Our target is a DUF6894 domain-containing protein from Bosea: MPKFRVTSNDPQGSSRQSIDYPSEQAASDDAQRSLADMAKDALPDGKRAHFKVRVEDQAGEEVYCGSLDFQGHGREKREGRDTTES

We start from this nanobody: QVQLQESGGGLVQPGGSLRLSCAASGFTVSTSSMSWVRQAPGEGREWVSFITGSRGYTYYADSVKGRFTIARDNVKNTLYLLMDSLKSDDTAVYYCAKYSWSGGGHLEIYWGQGTQVTVSS

The site spans a target helix carrying Asp30, Ser34 and Met38, neighbouring strands bearing Val6, Gln17 and Ile19, and a loop with Tyr21 and Pro22. The nanobody sets CDR2, its second binding loop, near the start of the helix, while CDR3 reaches across helix and strands. Numbering is sequential along each chain and follows no antibody scheme.

All structures and binding changes here are computed predictions, not measurements. We compare each candidate with the best design so far, the incumbent, and carry replacements forward only when they improve on it.

## Candidate 1: S102D and L107Q

We begin in CDR3 with S102D and L107Q. Ser102 grazes target Asp10, Met38 and Asp41, while Leu107 rests on target Ile19 and makes a backbone hydrogen bond to Gln17.

The predicted effect is strongly negative, and no reliable bound arrangement emerges. An acid near two target acids could be responsible, as could the loss of a hydrophobic side chain.

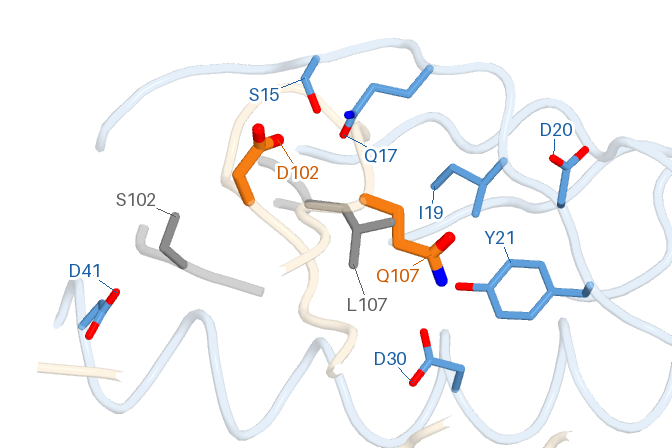
S102D and L107Q laid onto the incumbent's pose near target Gln17, Ile19 and Asp41, with old side chains gray, new ones orange and target residues blue. Only one of the repeated predictions is pictured each time, with dashes for its possible hydrogen bonds; the description keeps to bonds found in a majority of the models.

## Candidate 2: W101Y

W101Y shrinks an aromatic side chain that touches target Val6, Ile19, Ser34 and Asp37 and hydrogen-bonds to Asp30.

This is expected to hurt, and the binder's placement becomes uncertain. With CDR3 arranged as it is here, tyrosine may be unable to bridge strands and helix.

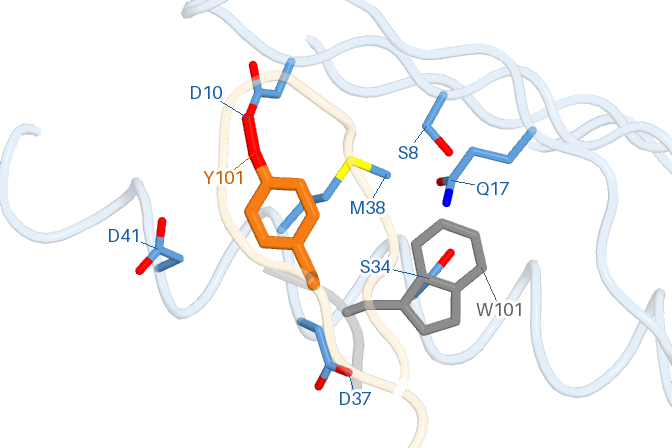
W101Y with target Ser34, Asp37, Met38 and Asp41.

## Candidate 3: G105S

G105S adds a small polar side chain where the binder's backbone hydrogen-bonds to target Ser8 and Ser15.

The candidate is a poorer predicted binder, with no dependable complex to inspect. Perhaps the loop's present shape relies on glycine's flexibility.

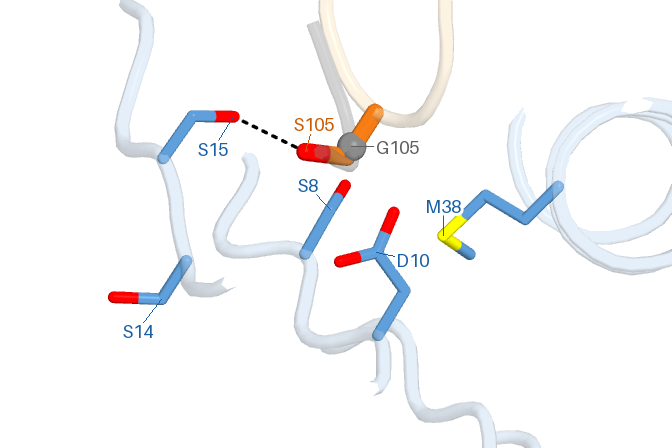
G105S beside target Ser8, Asp10 and Ser15.

## Candidate 4: G103D

Next, G103D replaces a glycine whose backbone hydrogen-bonds to target Asp41.

It is predicted to diminish binding sharply, leaving no convincing fit. Repulsion from target Asp41 and Asp10 is plausible, and so is backbone strain.

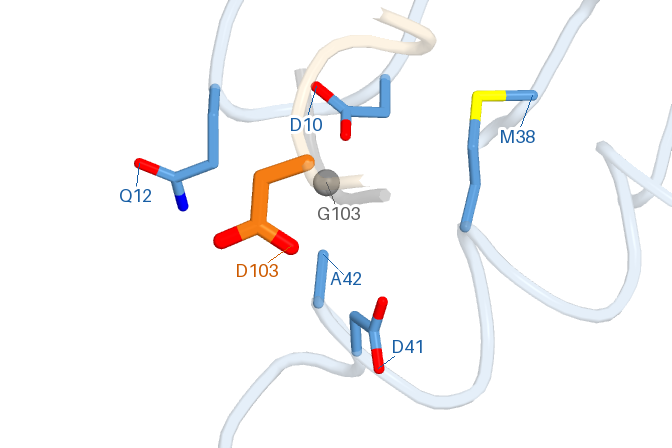
G103D near target Asp10, Met38 and Asp41.

## Candidate 5: S100G

S100G removes a CDR3 side chain that has no consistent contact with the target.

The predicted effect is positive, and we have a new incumbent. Gly100 only brushes target Asp30 and Ser34, but look at its neighbour. Binder Trp101 leaves target Val6, settles against Met38, and gains a hydrogen bond to Asp41 and a backbone one to Ser34. Two other hydrogen bonds go, from binder Ser33 to target Asp30 and from binder Tyr99 to the backbone of target Asp20. Glycine probably lets the loop sit more snugly along the helix.

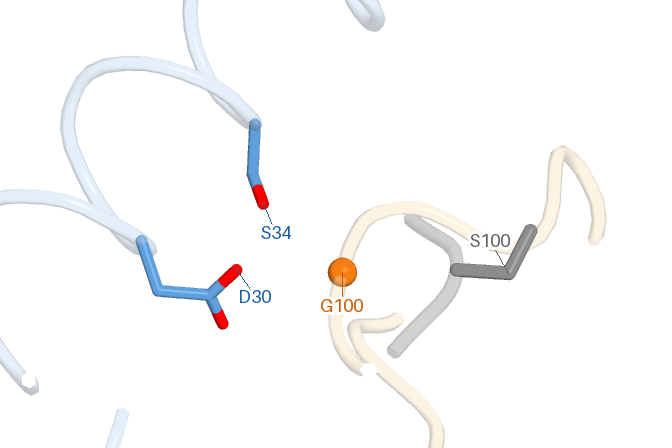
S100G facing target Asp30 and Ser34.

## Candidate 6: Y99I

With Gly100 in place, Y99I swaps out a ring that lies against target Ile19 and Tyr21.

This is expected to reduce affinity greatly, and the complex is no longer well defined. Isoleucine is hydrophobic, but likely lacks the reach and flat face to cover both residues.

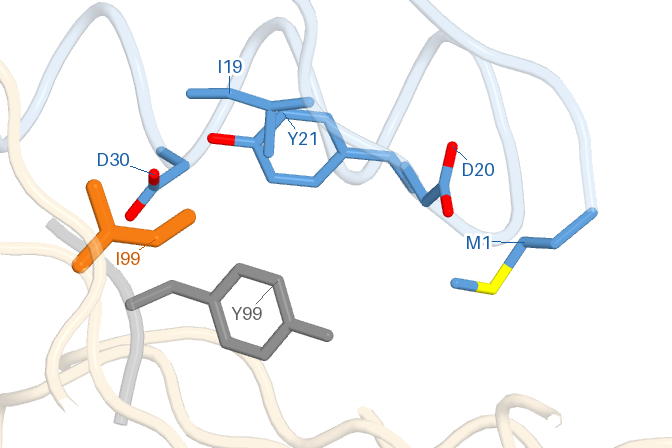
Y99I with target Ile19, Asp20 and Tyr21.

## Candidate 7: F50W

Over in CDR2, F50W enlarges a ring nestled against target Tyr21, Pro22 and Ala26.

We get a far poorer predicted binder that cannot be placed with confidence. The space may be too tight for tryptophan's double ring.

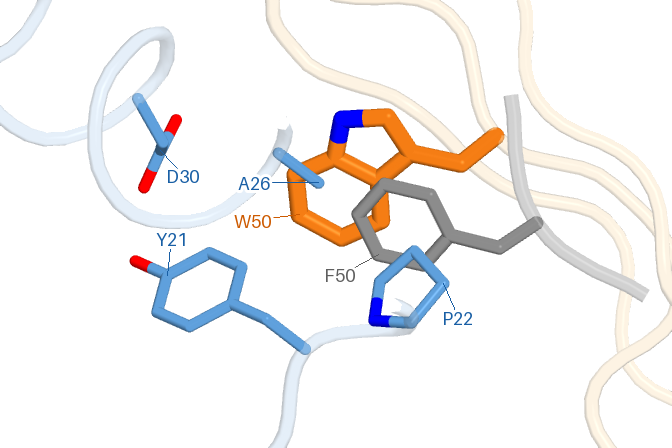
F50W among target Tyr21, Pro22 and Ala26.

## Candidate 8: W101T

W101T puts a small residue where tryptophan now lies on target Ser34, Asp37 and Met38, with hydrogen bonds to Ser34 and Asp41.

Predicted binding is about the same, so the incumbent stays. Thr101 still touches target Ser34 and Met38, and binder Gly105 regains its backbone hydrogen bond to target Ser8. In this background, the large ring appears dispensable.

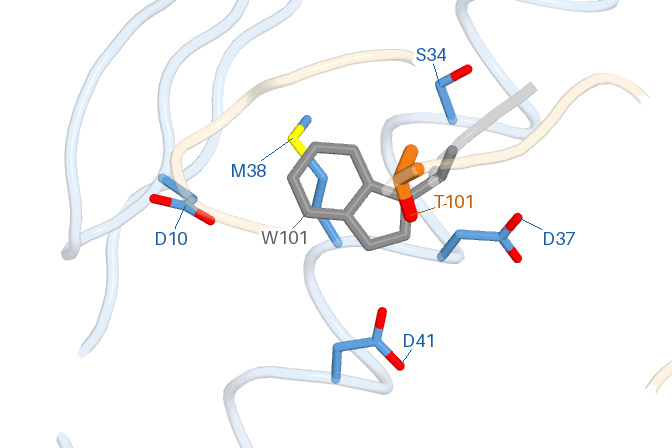
W101T alongside target Ser34, Asp37, Met38 and Asp41.

## Candidate 9: G105S and L107I

Now G105S comes paired with L107I. In the incumbent, Gly105 skims target Ser8 and Ser15, while Leu107 contacts target Val6 and Ser34 and bonds through its backbone to Gln17.

The pair is predicted to boost binding, and both join S100G in the incumbent. Ser105 makes a backbone hydrogen bond to target Ser15. Ile107 gives up the bond to target Gln17 but meets Val6, Ser8, Ser34 and Val53, so its shape may better suit the space between strands and helix. G105S alone is unfavorable in the starting design, but the background has changed too, so we cannot credit either replacement separately.

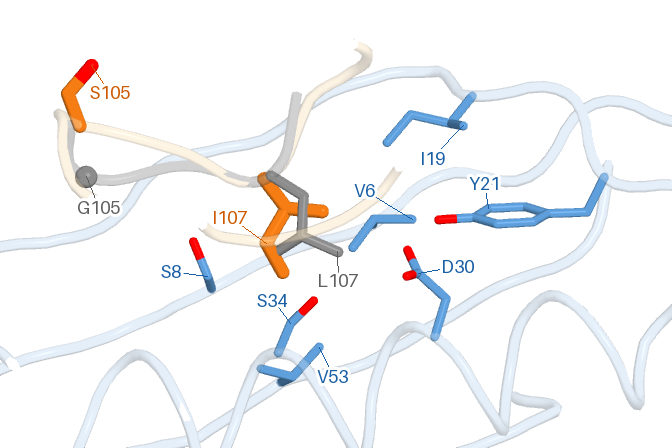
L107I and G105S with target Val6, Ser8, Ser34 and Val53.

## Candidate 10: W101Y

W101Y returns in the revised loop, where tryptophan covers target Ser34, Asp37 and Met38 and hydrogen-bonds to Ser34 and Asp41.

This time the predicted effect is neutral, and we keep tryptophan. Tyr101 preserves those contacts and also leans on target Asp41. Binder Ser105 gains a backbone bond to target Ser8, while binder His106 loses its packing against target Gln17. With this position now facing the helix, a single ring seems sufficient.

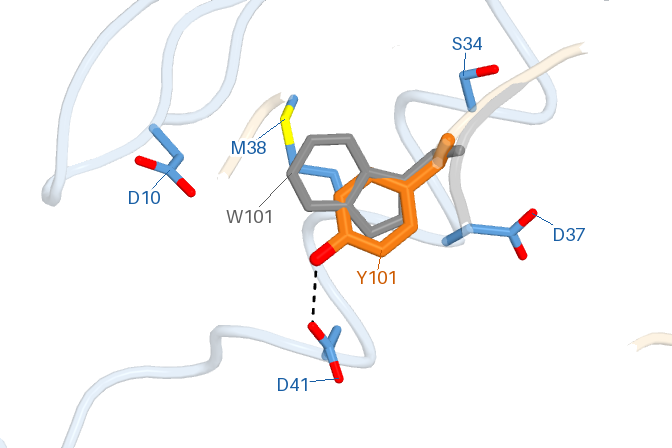
W101Y beside target Ser34, Asp37, Met38 and Asp41.

## Candidate 11: G100A

G100A adds one methyl group where the binder lightly touches target Asp30 and Ser34.

That is expected to hurt badly, and no clear binding mode survives. The loop may pass too close to the helix for a side chain, or need backbone angles that favor glycine.

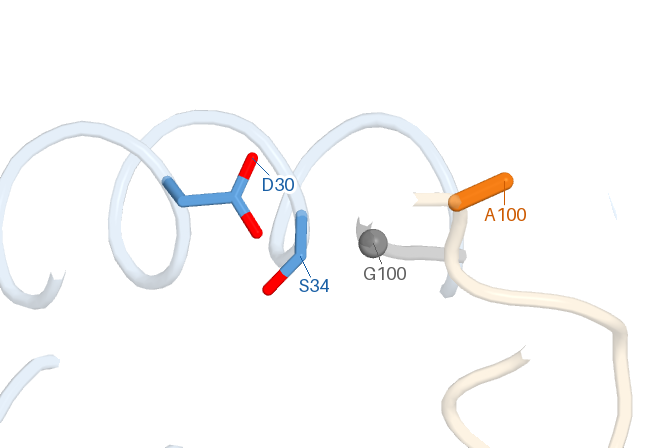
G100A opposite target Asp30 and Ser34.

## Candidate 12: Y57E

Y57E puts an acid in place of the CDR2 tyrosine resting on target Gln25.

The predicted effect is negative. Glu57 hardly reaches target Gln25, binder Phe50 and Tyr59 come away from target Ala26, and binder Ser33 loses its packing against target Asp30. Binder Arg55 gains a salt bridge to target Asp29, and binder Tyr99 a hydrogen bond to the backbone of target Asp20, but these apparently do not repay the lost packing.

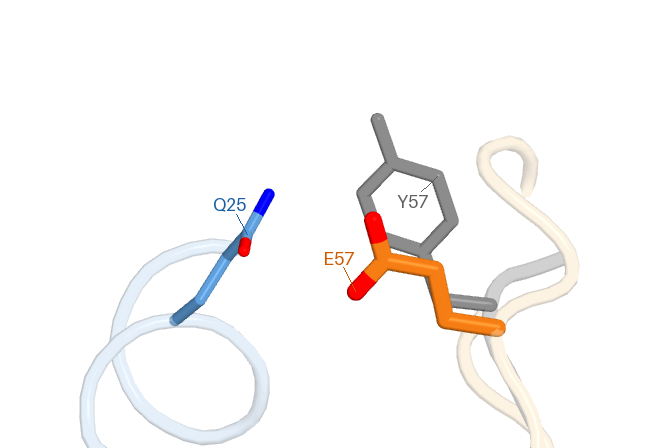
Y57E next to target Gln25.

## Candidate 13: T52H and I107V

T52H enlarges a residue lying against target Ala26 and Asp29, while I107V trims the one meeting target Val6, Ser8, Ser34 and Val53.

Together they are predicted to diminish binding severely, with no trustworthy placement. Histidine may crowd the helix, valine may leave a gap, or both.

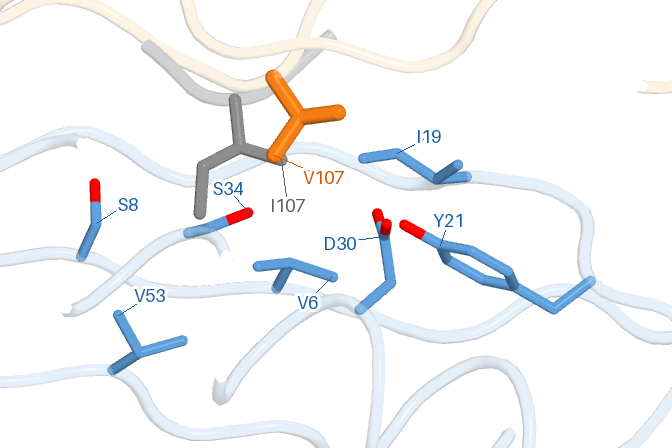
I107V with target Val6, Ser8, Ser34 and Val53.

## Candidate 14: F50W

We revisit F50W, with the phenylalanine still against target Tyr21, Pro22 and Ala26.

Again the predicted effect is strongly negative and the complex uncertain. The CDR3 replacements seem to have made no extra room here.

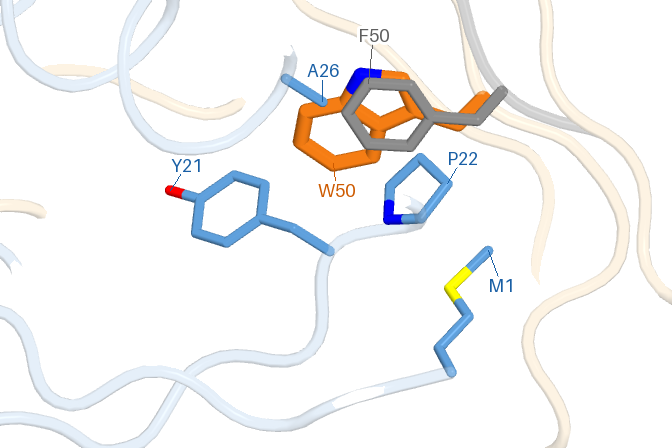
F50W near target Met1, Tyr21, Pro22 and Ala26.

## Candidate 15: Y99I

Y99I also returns, replacing the ring that contacts target Ile19 and Tyr21.

Expected affinity falls steeply, and the binder finds no convincing position. Seeing this in two backgrounds strengthens the case for an aromatic ring here.

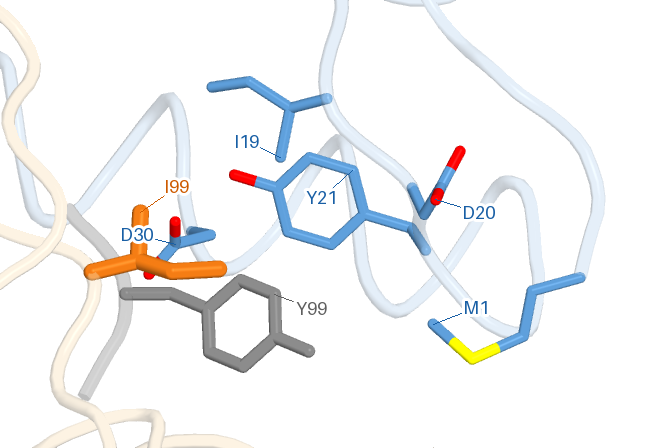
Y99I beside target Ile19, Asp20 and Tyr21.

## Candidate 16: Y57L and G100L

Y57L and G100L introduce two leucines, one at the contact with target Gln25, the other where glycine skirts target Asp30 and Ser34.

This is a much poorer predicted binder, without a reliable structure. The alanine result makes Leu100 the natural suspect, though Leu57 may contribute.

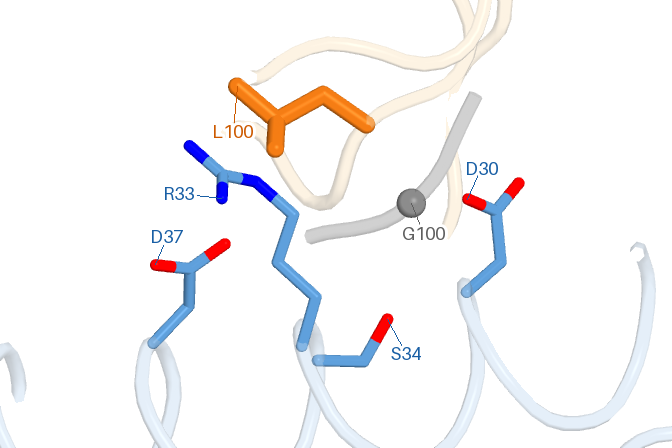
G100L facing target Asp30, Arg33, Ser34 and Asp37.

## Candidate 17: E108D

E108D shortens a CDR3 acid that only grazes target Ile19.

It is expected to enhance affinity, and this candidate becomes the incumbent. Asp108 makes just glancing contact with target Gln17 and Ile19, so the contacts do not explain the gain.

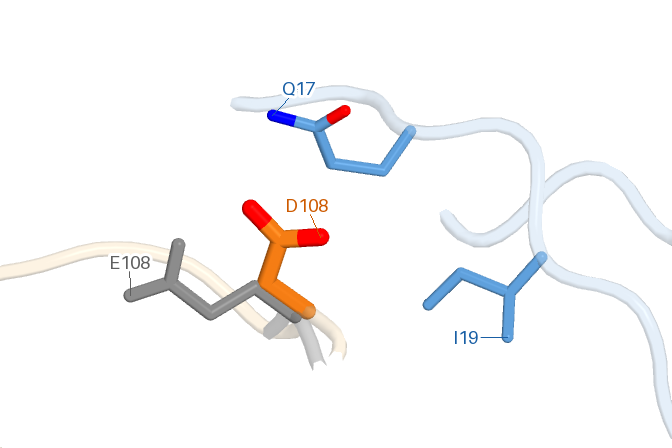
E108D near target Gln17 and Ile19.

## Candidate 18: W101Y

With Asp108 in place, we see W101Y again. Tryptophan still engages target Ser34, Asp37, Met38 and Asp41.

Predicted binding is essentially unchanged, and the incumbent stands. Tyr101 keeps the same partners. Binder Ser105 gains hydrogen bonds to target Ser8 and Asp10, and packing against target Gln17 passes from binder His106 to Asp108. The two rings appear interchangeable in this loop.

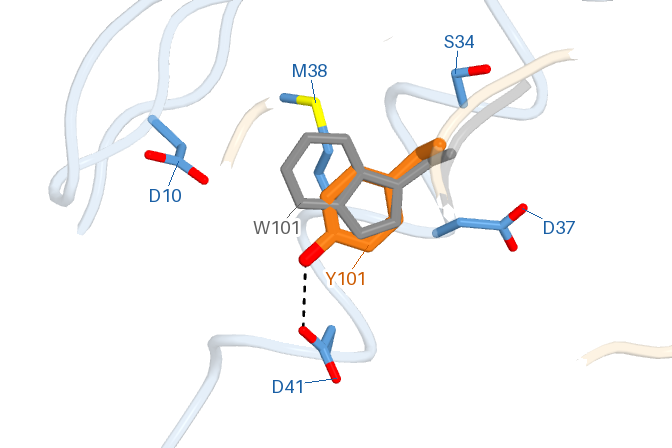
W101Y with target Asp10, Ser34, Asp37, Met38 and Asp41.

## Candidate 19: G100Q and D108K

G100Q adds a long polar side chain where glycine brushes target Asp30 and Ser34. D108K reverses a charge that lightly touches target Gln17 and Ile19.

The combination is expected to hurt greatly, and yields no credible complex. Losing Gly100 could be enough to explain that, but we cannot separate it from the charge reversal.

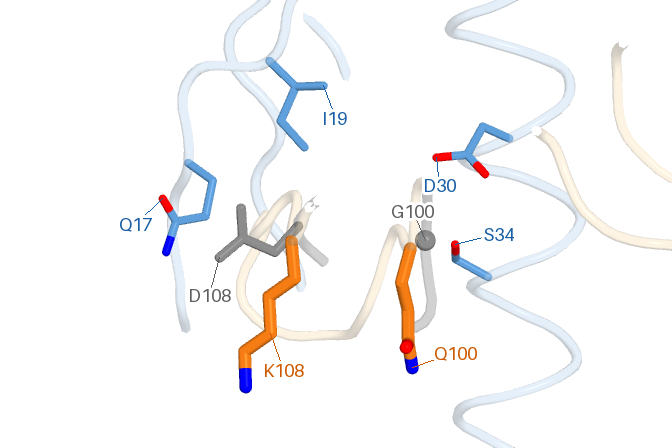
G100Q and D108K laid onto the incumbent's pose, with target Gln17, Ile19, Asp30 and Ser34.

## What this target wants

The best design overall is candidate 17, carrying S100G, G105S, L107I and E108D: QVQLQESGGGLVQPGGSLRLSCAASGFTVSTSSMSWVRQAPGEGREWVSFITGSRGYTYYADSVKGRFTIARDNVKNTLYLLMDSLKSDDTAVYYCAKYGWSGGSHIDIYWGQGTQVTVSS

It is a far better predicted binder than the start, with a moderately confident modelled interface.

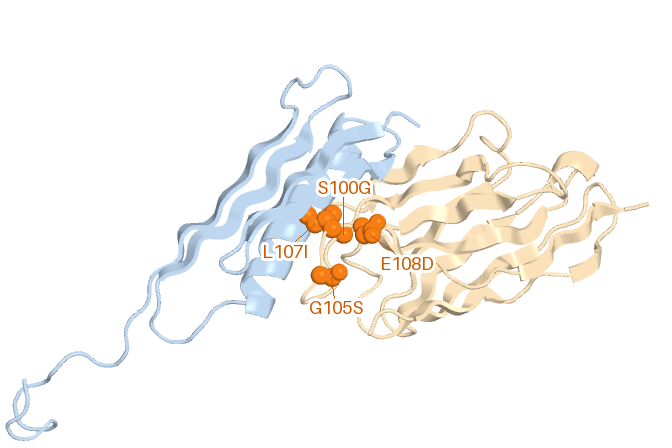
The final complex, with the target pale blue, the binder pale orange and side chains that differ from the start as orange spheres.

The predictions favor an aromatic surface around target Ile19, Tyr21, Pro22 and Ala26, supplied by binder Trp47, Phe50, Tyr59 and Tyr99. Shape seems to matter, since phenylalanine is preferred to tryptophan at 50, and tyrosine to isoleucine at 99. Binder Ser33 and His106 add hydrogen bonds to target Asp30 and Gln17, respectively, though neither position is tested.

Along the target helix, the predictions favor glycine at binder position 100. Once it is there, position 101 accepts tryptophan, tyrosine or, in the one background tried, threonine. Toward the strands, they favor Ser105 together with a branched, hydrophobic Ile107 against target Val6 and Val53, and the shorter acid at binder position 108.

They argue against an acid at binder position 57 or 103, and against the pairs S102D with L107Q and T52H with I107V. Above all, they favor leaving position 100 bare: every candidate that restores a side chain there is predicted to bind far more weakly.